Engineer: The target is a bacterial DUF309 domain-containing protein: MRHEDLQRGIAFFNHGEFLKCHDYFEELIPLVSGQDAEFLHGLIELAAACYHLKQGNVFGARYLLTSAIDLFTPCRPSYQGFDIEGLLAQIERCRLLTDGLEDDEDIGFDESHLPQIHRK

The starting design is a 65-residue minibinder: MTKEEKKEVKKELREEAQAELDKGVAEVEKEAEEKGLTKVETAFLPYIVVEAVSDELMRRLKAVN

Predicted starting complex, target first:
Amino acid sequence: MRHEDLQRGIAFFNHGEFLKCHDYFEELIPLVSGQDAEFLHGLIELAAACYHLKQGNVFGARYLLTSAIDLFTPCRPSYQGFDIEGLLAQIERCRLLTDGLEDDEDIGFDESHLPQIHRK
Amino acid sequence: MTKEEKKEVKKELREEAQAELDKGVAEVEKEAEEKGLTKVETAFLPYIVVEAVSDELMRRLKAVN
Repeated sequence: MRHEDLQRGIAFFNHGEFLKCHDYFEELIPLVSGQDAEFLHGLIELAAACYHLKQGNVFGARYLLTSAIDLFTPCRPSYQGFDIEGLLAQIERCRLLTDGLEDDEDIGFDESHLPQIHRK
Repeated sequence: MTKEEKKEVKKELREEAQAELDKGVAEVEKEAEEKGLTKVETAFLPYIVVEAVSDELMRRLKAVN
């Protein structure tokens, strides 16, 4: 996997363009294998989770956050120059915040609480 | 219905949705494996299930209110 392609998709994520991030990496999935493919799956699911959180869909987001944690765990502490340990900590905080949210209520889920993918 | 009764019905709906989600994801993953599809070919199948189950749950929760 080209590092430039990874950086571009992650830039979509970090700018809050979660659907663009999701679609971008979905197109890359057929071109990668092994750990790279699992890492991209984690990014796709995390982007989908963040999209759902912004839409107030906490139920769907919880599943995707948990699944993304499982996919990123083997990538610790860093992968392709990105800080995965820090990312996992942010995802876990995000998941804990969803534990206090319920139902179809408007959630005050602030975009500032969403993960950011940092370089190591 | 009282507020407490509504909360209990909503809790039951969420538990049912969780079970439906777990079953649906397992079914699509099993079917993909049986058809010999790669992880690449099935990357987004689980969260299509999540989106469908979640949309139905949101509709049902609103009906309780």

What is the site like?

Analyst: It is mostly helical. The target's Phe59, Tyr63 and Leu64 offer a hydrophobic surface, His22 and Glu26 offer polar partners, and a loop carries the acidic Glu102, Asp103 and Asp104. The binder meets it with two helices. Every structure here, and every gain, loss or tie, is a computed estimate and not a measurement. Each variant is compared with its parent, the best design so far.

Engineer: Take glutamine 18 to tyrosine with tyrosine 47 to lysine. In the binder's first helix, Gln18 lies against target Phe59. In the second, Tyr47 hydrogen-bonds to target His22 and Glu26 and touches Ile44 and Leu64.

Analyst: This variant is expected to be a weaker binder. It cannot be placed reliably on the target. Losing a ring that makes both polar and hydrophobic contacts may hurt, but either change could be responsible.

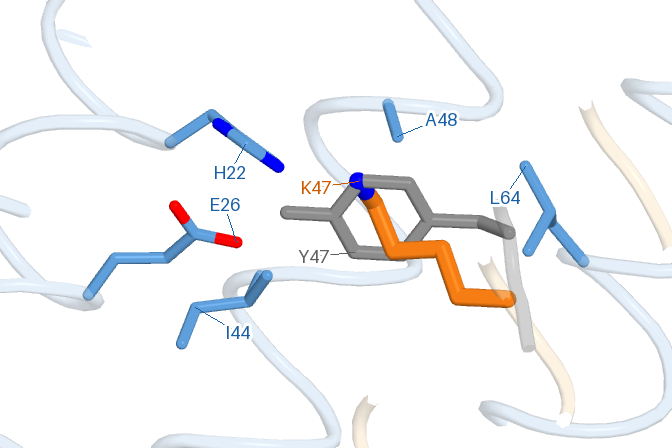
Tyrosine 47 to lysine near target His22, Glu26 and Leu64, with the old side chain gray, the new one orange and target residues blue. Each close-up shows one of several predicted models, with close polar atoms joined by dashes; some don't hold up in repeat predictions, and the text doesn't count them.

Engineer: What about alanine 43 to threonine with phenylalanine 44 to arginine? Both are in the second helix, grazing target His41 and Glu26 respectively.

Analyst: It is expected to bind about as well as the parent. Arginine could pair with that glutamate, but the modelled position is too uncertain to say that it does.

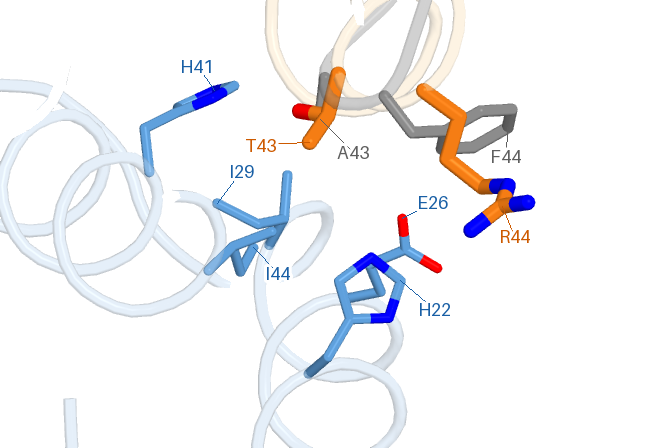
Alanine 43 to threonine and phenylalanine 44 to arginine, overlaid on the parent's pose near target Glu26 and His41.

Engineer: And methionine 58 to isoleucine with leucine 61 to arginine? Late in the second helix, both touch target Asp103, and Leu61 also reaches Asp104.

Analyst: Predicted binding is essentially unchanged. Ile58 meets target Asn57, Arg61 rests against Asp103, and the binder's Arg14 gains contact with Phe59. The new arginine forms no salt bridge, which may be why charge beside the acidic loop brings no evident benefit.

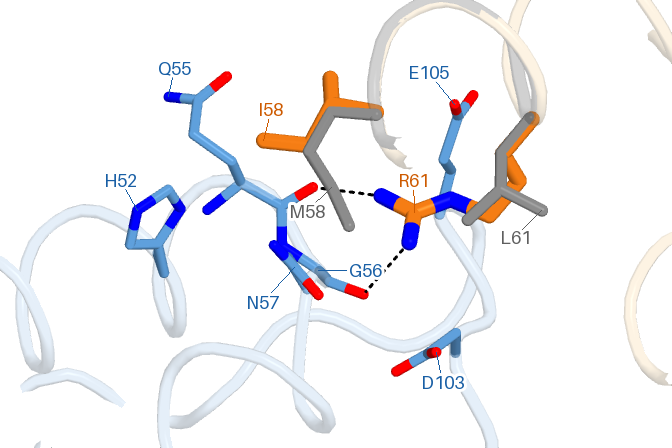
Methionine 58 to isoleucine and leucine 61 to arginine near target Asn57 and Asp103, with the parent overlaid on the new pose.

Engineer: Try valine 40 to alanine with serine 54 to threonine, both in the second helix. Val40 brushes target Ile29 and Val32, and Ser54 brushes Asn57, Phe59 and Gly60.

Analyst: The pair is expected to make a weaker binder. No dependable pose emerges, and such faint original contacts don't explain the loss.

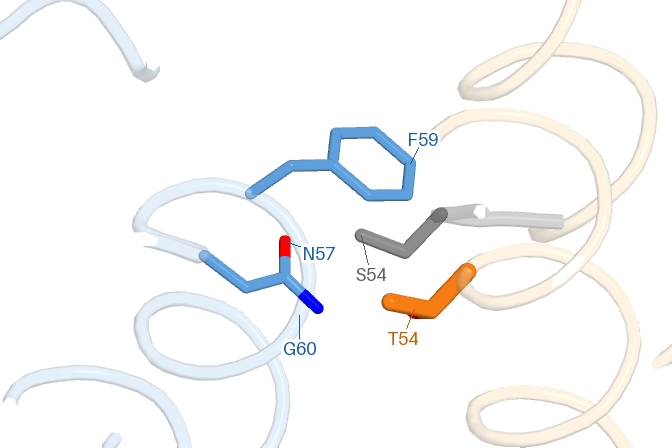
Serine 54 to threonine beside target Asn57, Phe59 and Gly60.

Engineer: How about valine 50 to arginine with leucine 61 to histidine? Val50, midway along the second helix, sits against target Gly60 and Tyr63, and Leu61 against Asp103 and Asp104.

Analyst: A weaker binder is expected, with no trustworthy placement. Glycine lets a neighboring helix come close, so a long, charged arginine may lack room there, though the histidine could also contribute.

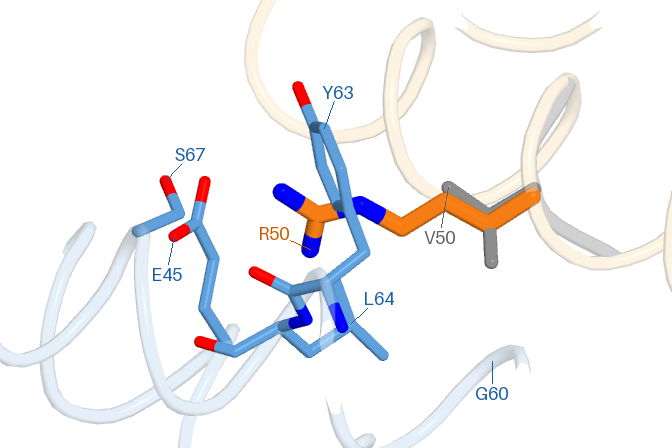
Valine 50 to arginine, overlaid on the parent's pose near target Gly60, Tyr63 and Leu64.

Engineer: What does valine 25 to leucine do alone? That first-helix valine touches target Tyr63.

Analyst: The variant is expected to be a comparable binder. Its pose is unresolved, but leucine keeps the hydrophobic character that suits an aromatic neighbor, and the extra carbon seems to add nothing.

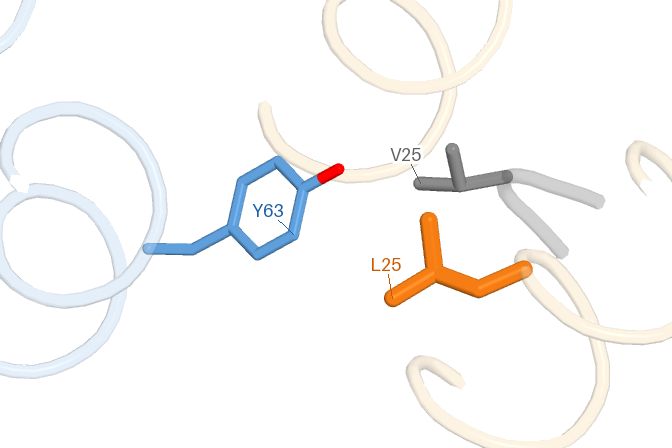
Valine 25 to leucine beside target Tyr63.

Engineer: Consider valine 40 to serine with tyrosine 47 to serine. Val40 skims target Ile29 and Val32, while Tyr47 bonds to His22 and Glu26 and contacts Ile44 and Leu64.

Analyst: Expected binding stays about level. There is no reliable pose, and the old contacts don't explain why the ring can go. It cautions against calling Tyr47 indispensable.

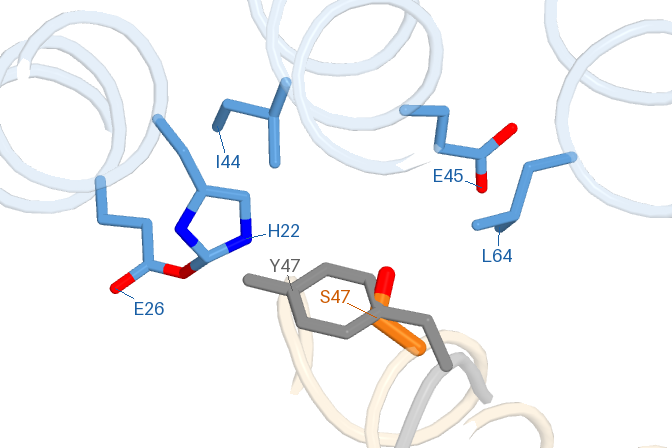
Tyrosine 47 to serine near target His22, Glu26, Ile44 and Leu64.

Engineer: Suppose we combine phenylalanine 44 to arginine with valine 50 to alanine. Phe44 only grazes target Glu26, and Val50 meets Gly60 and Tyr63.

Analyst: This one is expected to be a stronger binder, and it becomes the parent. Arg44 forms a salt bridge with target Glu26, Ala50 keeps the Tyr63 contact, and the binder's Tyr47 now reaches target Ala48. A smaller residue at 50 may let the helix settle better. Arg44 gave no gain alongside Thr43, but neither change appears alone, so the credit stays with the pair.

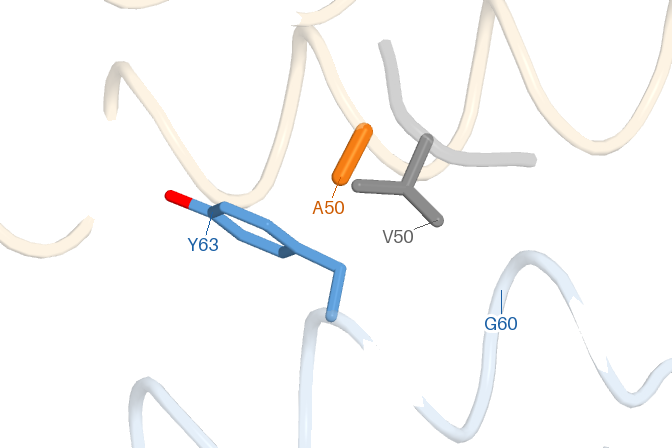
Valine 50 to alanine beside target Gly60 and Tyr63.

Engineer: From there, what about alanine 17 to arginine with valine 40 to aspartate? Ala17, in the first helix, touches target Phe59, and Val40 now rests on Ala37 and Glu38.

Analyst: It is expected to be a much weaker binder, and its placement is uncertain. Aspartate could be repelled by target Glu38, and arginine could crowd Phe59. The two effects can't be separated.

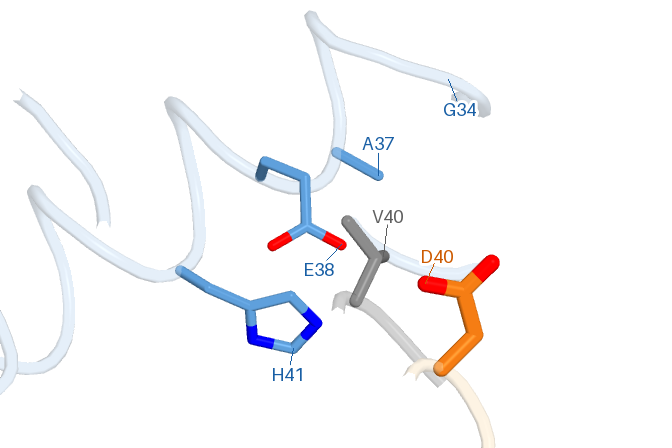
Valine 40 to aspartate near target Ala37, Glu38 and His41.

Engineer: And valine 40 to isoleucine by itself, at that same contact with target Ala37 and Glu38?

Analyst: That too is expected to be a weaker binder. Without a firm pose the cause is a guess, but even one added carbon may fit poorly. Smaller isn't clearly better, since the alanine and serine variants brought no gain.

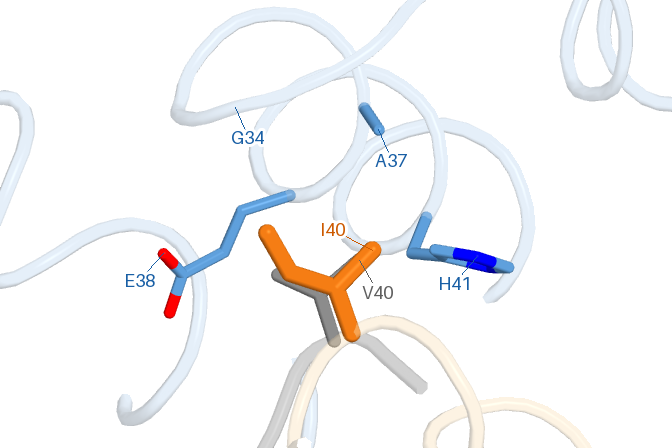
Valine 40 to isoleucine near target Ala37, Glu38 and His41.

Engineer: Take arginine 44 to proline with tyrosine 47 to phenylalanine. Arg44 pairs with target Glu26, and Tyr47 hydrogen-bonds to His22 and touches Ala48 and Leu64.

Analyst: A far weaker binder is expected, with no credible pose. Proline cannot make the salt bridge and lacks the backbone hydrogen a helix uses, while phenylalanine lacks the hydroxyl for hydrogen bonding. Helix distortion is plausible, but neither change is isolated.

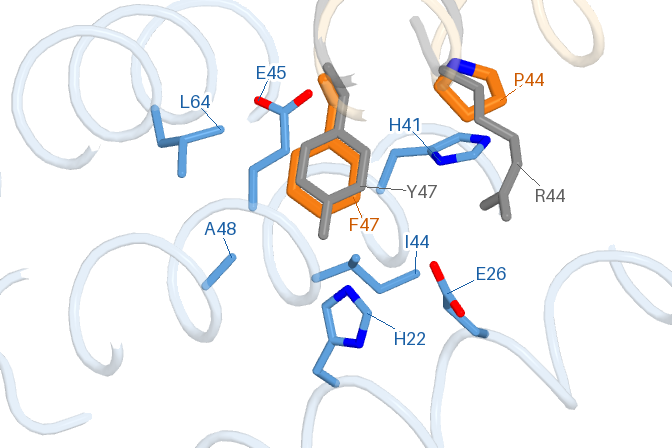
Arginine 44 to proline and tyrosine 47 to phenylalanine near target His22, Glu26 and Leu64.

Engineer: What of aspartate 22 to asparagine with alanine 43 to tyrosine? The binder's Asp22, in the first helix, has no lasting target contact, and Ala43 touches target His41.

Analyst: Together they are expected to give a stronger binder, and both are carried forward. Tyr43 lies against target His41, Asn22 stays out of contact, and Val40 loses its touch on target Glu38. The ring may cover more surface than alanine, though removing a negative charge near an acidic target could also help.

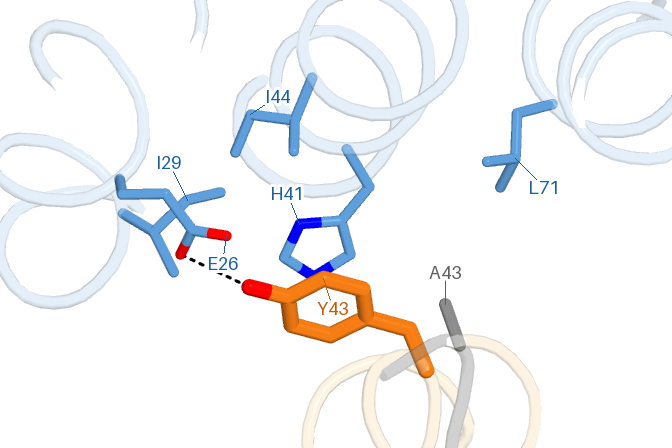
Alanine 43 to tyrosine near target His41, Ile44 and Leu71.

Engineer: How does proline 46 to lysine fare? The proline sits within the second helix and makes only glancing contact with target Tyr63.

Analyst: The variant is expected to be a much stronger binder and is the new parent. Lys46 itself hardly meets Tyr63 either. The gains lie nearby: Tyr43 makes a backbone hydrogen bond with target His41 and another hydrogen bond with Asp70, and Val40 regains Glu38. Removing proline probably lets the helix take a more regular shape and present those residues better.

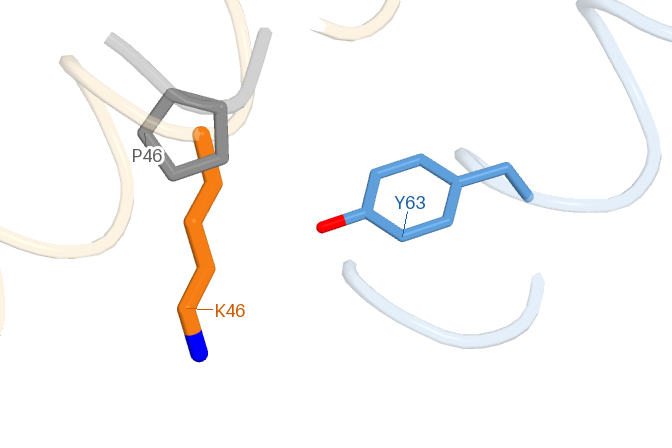
Proline 46 to lysine near target Tyr63.

Engineer: And alanine 19 to lysine, at a first-helix position with no consistent target contact?

Analyst: No real difference in binding is expected. Lys19 also stays clear of the target, so its charge presumably has nothing to pair with there.

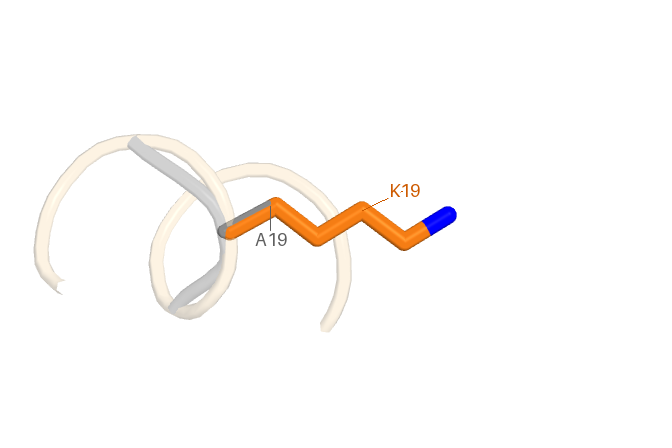
Alanine 19 to lysine, with no target residue near enough to draw.

Engineer: What about arginine 44 to lysine? In this parent, Arg44 salt-bridges to target Glu26, hydrogen-bonds to His41, and lies against Ile29 and His41.

Analyst: It is expected to be a similar binder. Lys44 loses both polar links but still touches target Ile29 and His41, and Val40 picks up His41. That suggests the salt bridge is dispensable in this parent.

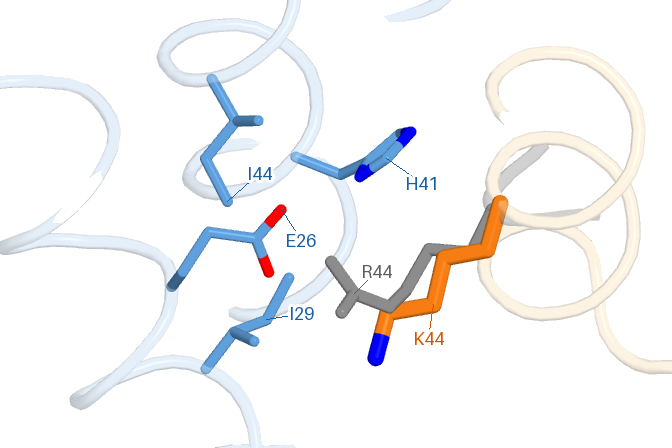
Arginine 44 to lysine near target Glu26, Ile29 and His41.

Engineer: Then arginine 44 to glutamine with leucine 57 to isoleucine? Arg44 has those same links to target Glu26, Ile29 and His41, and second-helix Leu57 touches Phe59.

Analyst: Predicted binding again holds level. Gln44 keeps only contact with target His41, and Ile57 still meets Phe59. Tyr43 loses its bond to target Asp70, and Ser54 its contact with Phe59. Position 44 apparently can do without a charge, and either hydrophobic isomer seems to serve at 57.

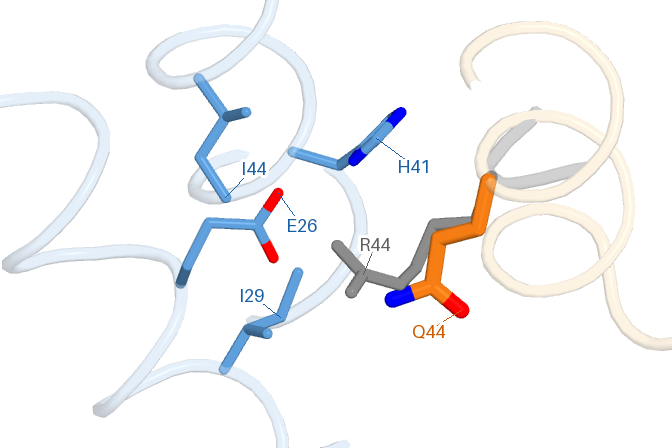
Arginine 44 to glutamine near target Glu26, Ile29 and His41.

Engineer: Try alanine 50 to methionine with glutamate 51 to isoleucine. Ala50 touches target Tyr63, and its neighbor Glu51 hydrogen-bonds to target His52.

Analyst: This variant is expected to be a weaker binder. Met50 spreads over target Gly60, Tyr63 and Leu64, but Ile51 cannot keep the hydrogen bond and just brushes His52. Tyr43 loses its backbone bond with target His41, and Met58 its contact with Asp103. Bulk at 50 may shift the helix, or the missing glutamate may be the cost.

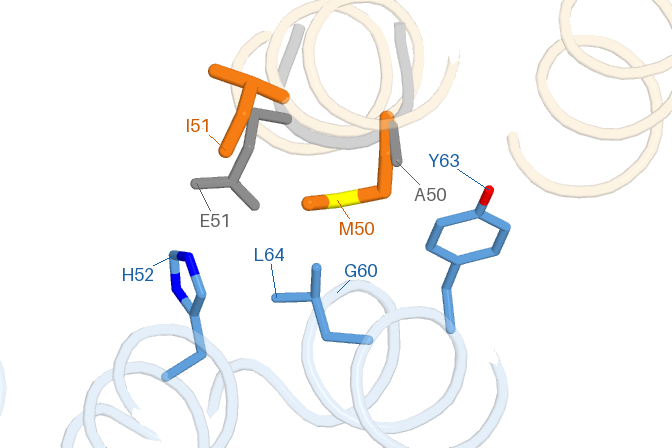
Alanine 50 to methionine and glutamate 51 to isoleucine near target His52, Gly60, Tyr63 and Leu64.

Engineer: What happens with arginine 14 to methionine? This first-helix arginine forms salt bridges with target Asp103 and Asp104.

Analyst: The expectation is an equivalent binder. Met14 merely touches target Asp103, while the Tyr43 bond to Asp70 and the Met58 contact with Asp103 disappear. Salt bridges to a loop are often exposed to water, which may be why these count for little.

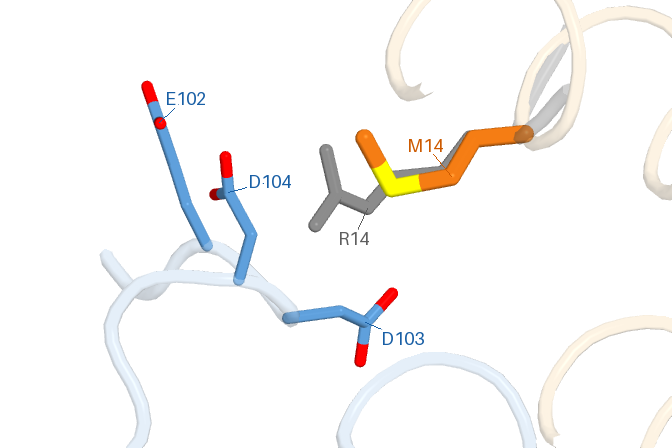
Arginine 14 to methionine near target Glu102, Asp103 and Asp104.

Engineer: And leucine 21 to methionine? Leu21, in the first helix, contacts both target Phe59 and Tyr63.

Analyst: It is expected to bind much like the parent. Met21 reaches both rings, although Tyr43 loses its bond to target Asp70 and Ser54 its touch on Phe59. A flexible hydrophobic chain seems an adequate substitute.

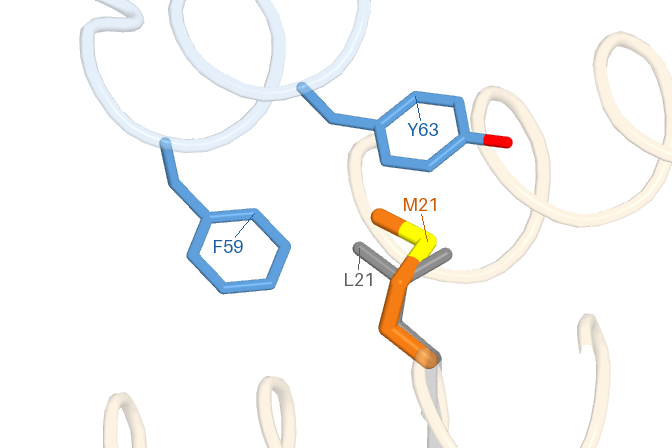
Leucine 21 to methionine beside target Phe59 and Tyr63.

Engineer: Which design is best overall?

Analyst: The one that combines Asn22, Tyr43, Arg44, Lys46 and Ala50. It is expected to be a much stronger binder than the starting design, and its interface is modelled with confidence.

Its sequence is: MTKEEKKEVKKELREEAQAELNKGVAEVEKEAEEKGLTKVETYRLKYIVAEAVSDELMRRLKAVN

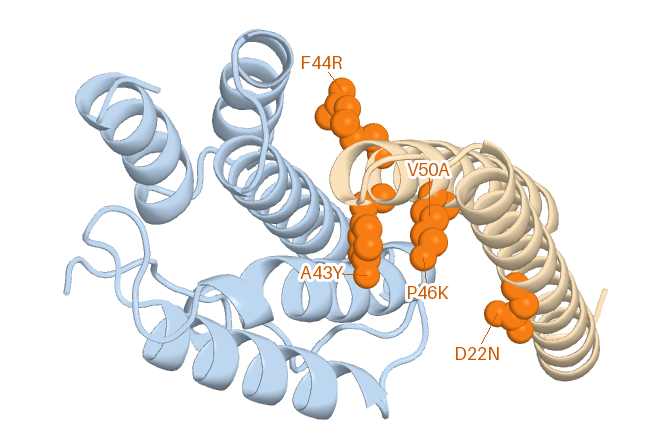
The final complex, with the target pale blue, the binder pale orange and the side chains that differ from the start as orange spheres.

Engineer: So what does this target want from a binder?

Analyst: The predictions favor a largely hydrophobic face over target Phe59 and Tyr63, supplied by the binder's Ala17, Leu21, Val25, Ala50, Val53 and Leu57, with similar residues tolerated at 21, 25 and 57. Above all they favor replacing the proline at 46, where lysine gives the one large gain from a single change.

Along that second helix, they favor valine at 40, tyrosine at 43 for target His41 and Asp70, a small side chain at 50, and glutamate at 51 for target His52. The support for those last three comes from paired changes. Tyr47 spans target His22, Ala48 and Leu64 and is worth keeping, though one serine variant tied with its parent. Position 44 accepts arginine, lysine or glutamine, and the salt bridges to target Glu26 and the acidic loop look optional.

The predictions disfavor isoleucine at 40. Less certainly, because each came with another change, they argue against aspartate at 40, proline at 44, arginine at 17 and long side chains at 50.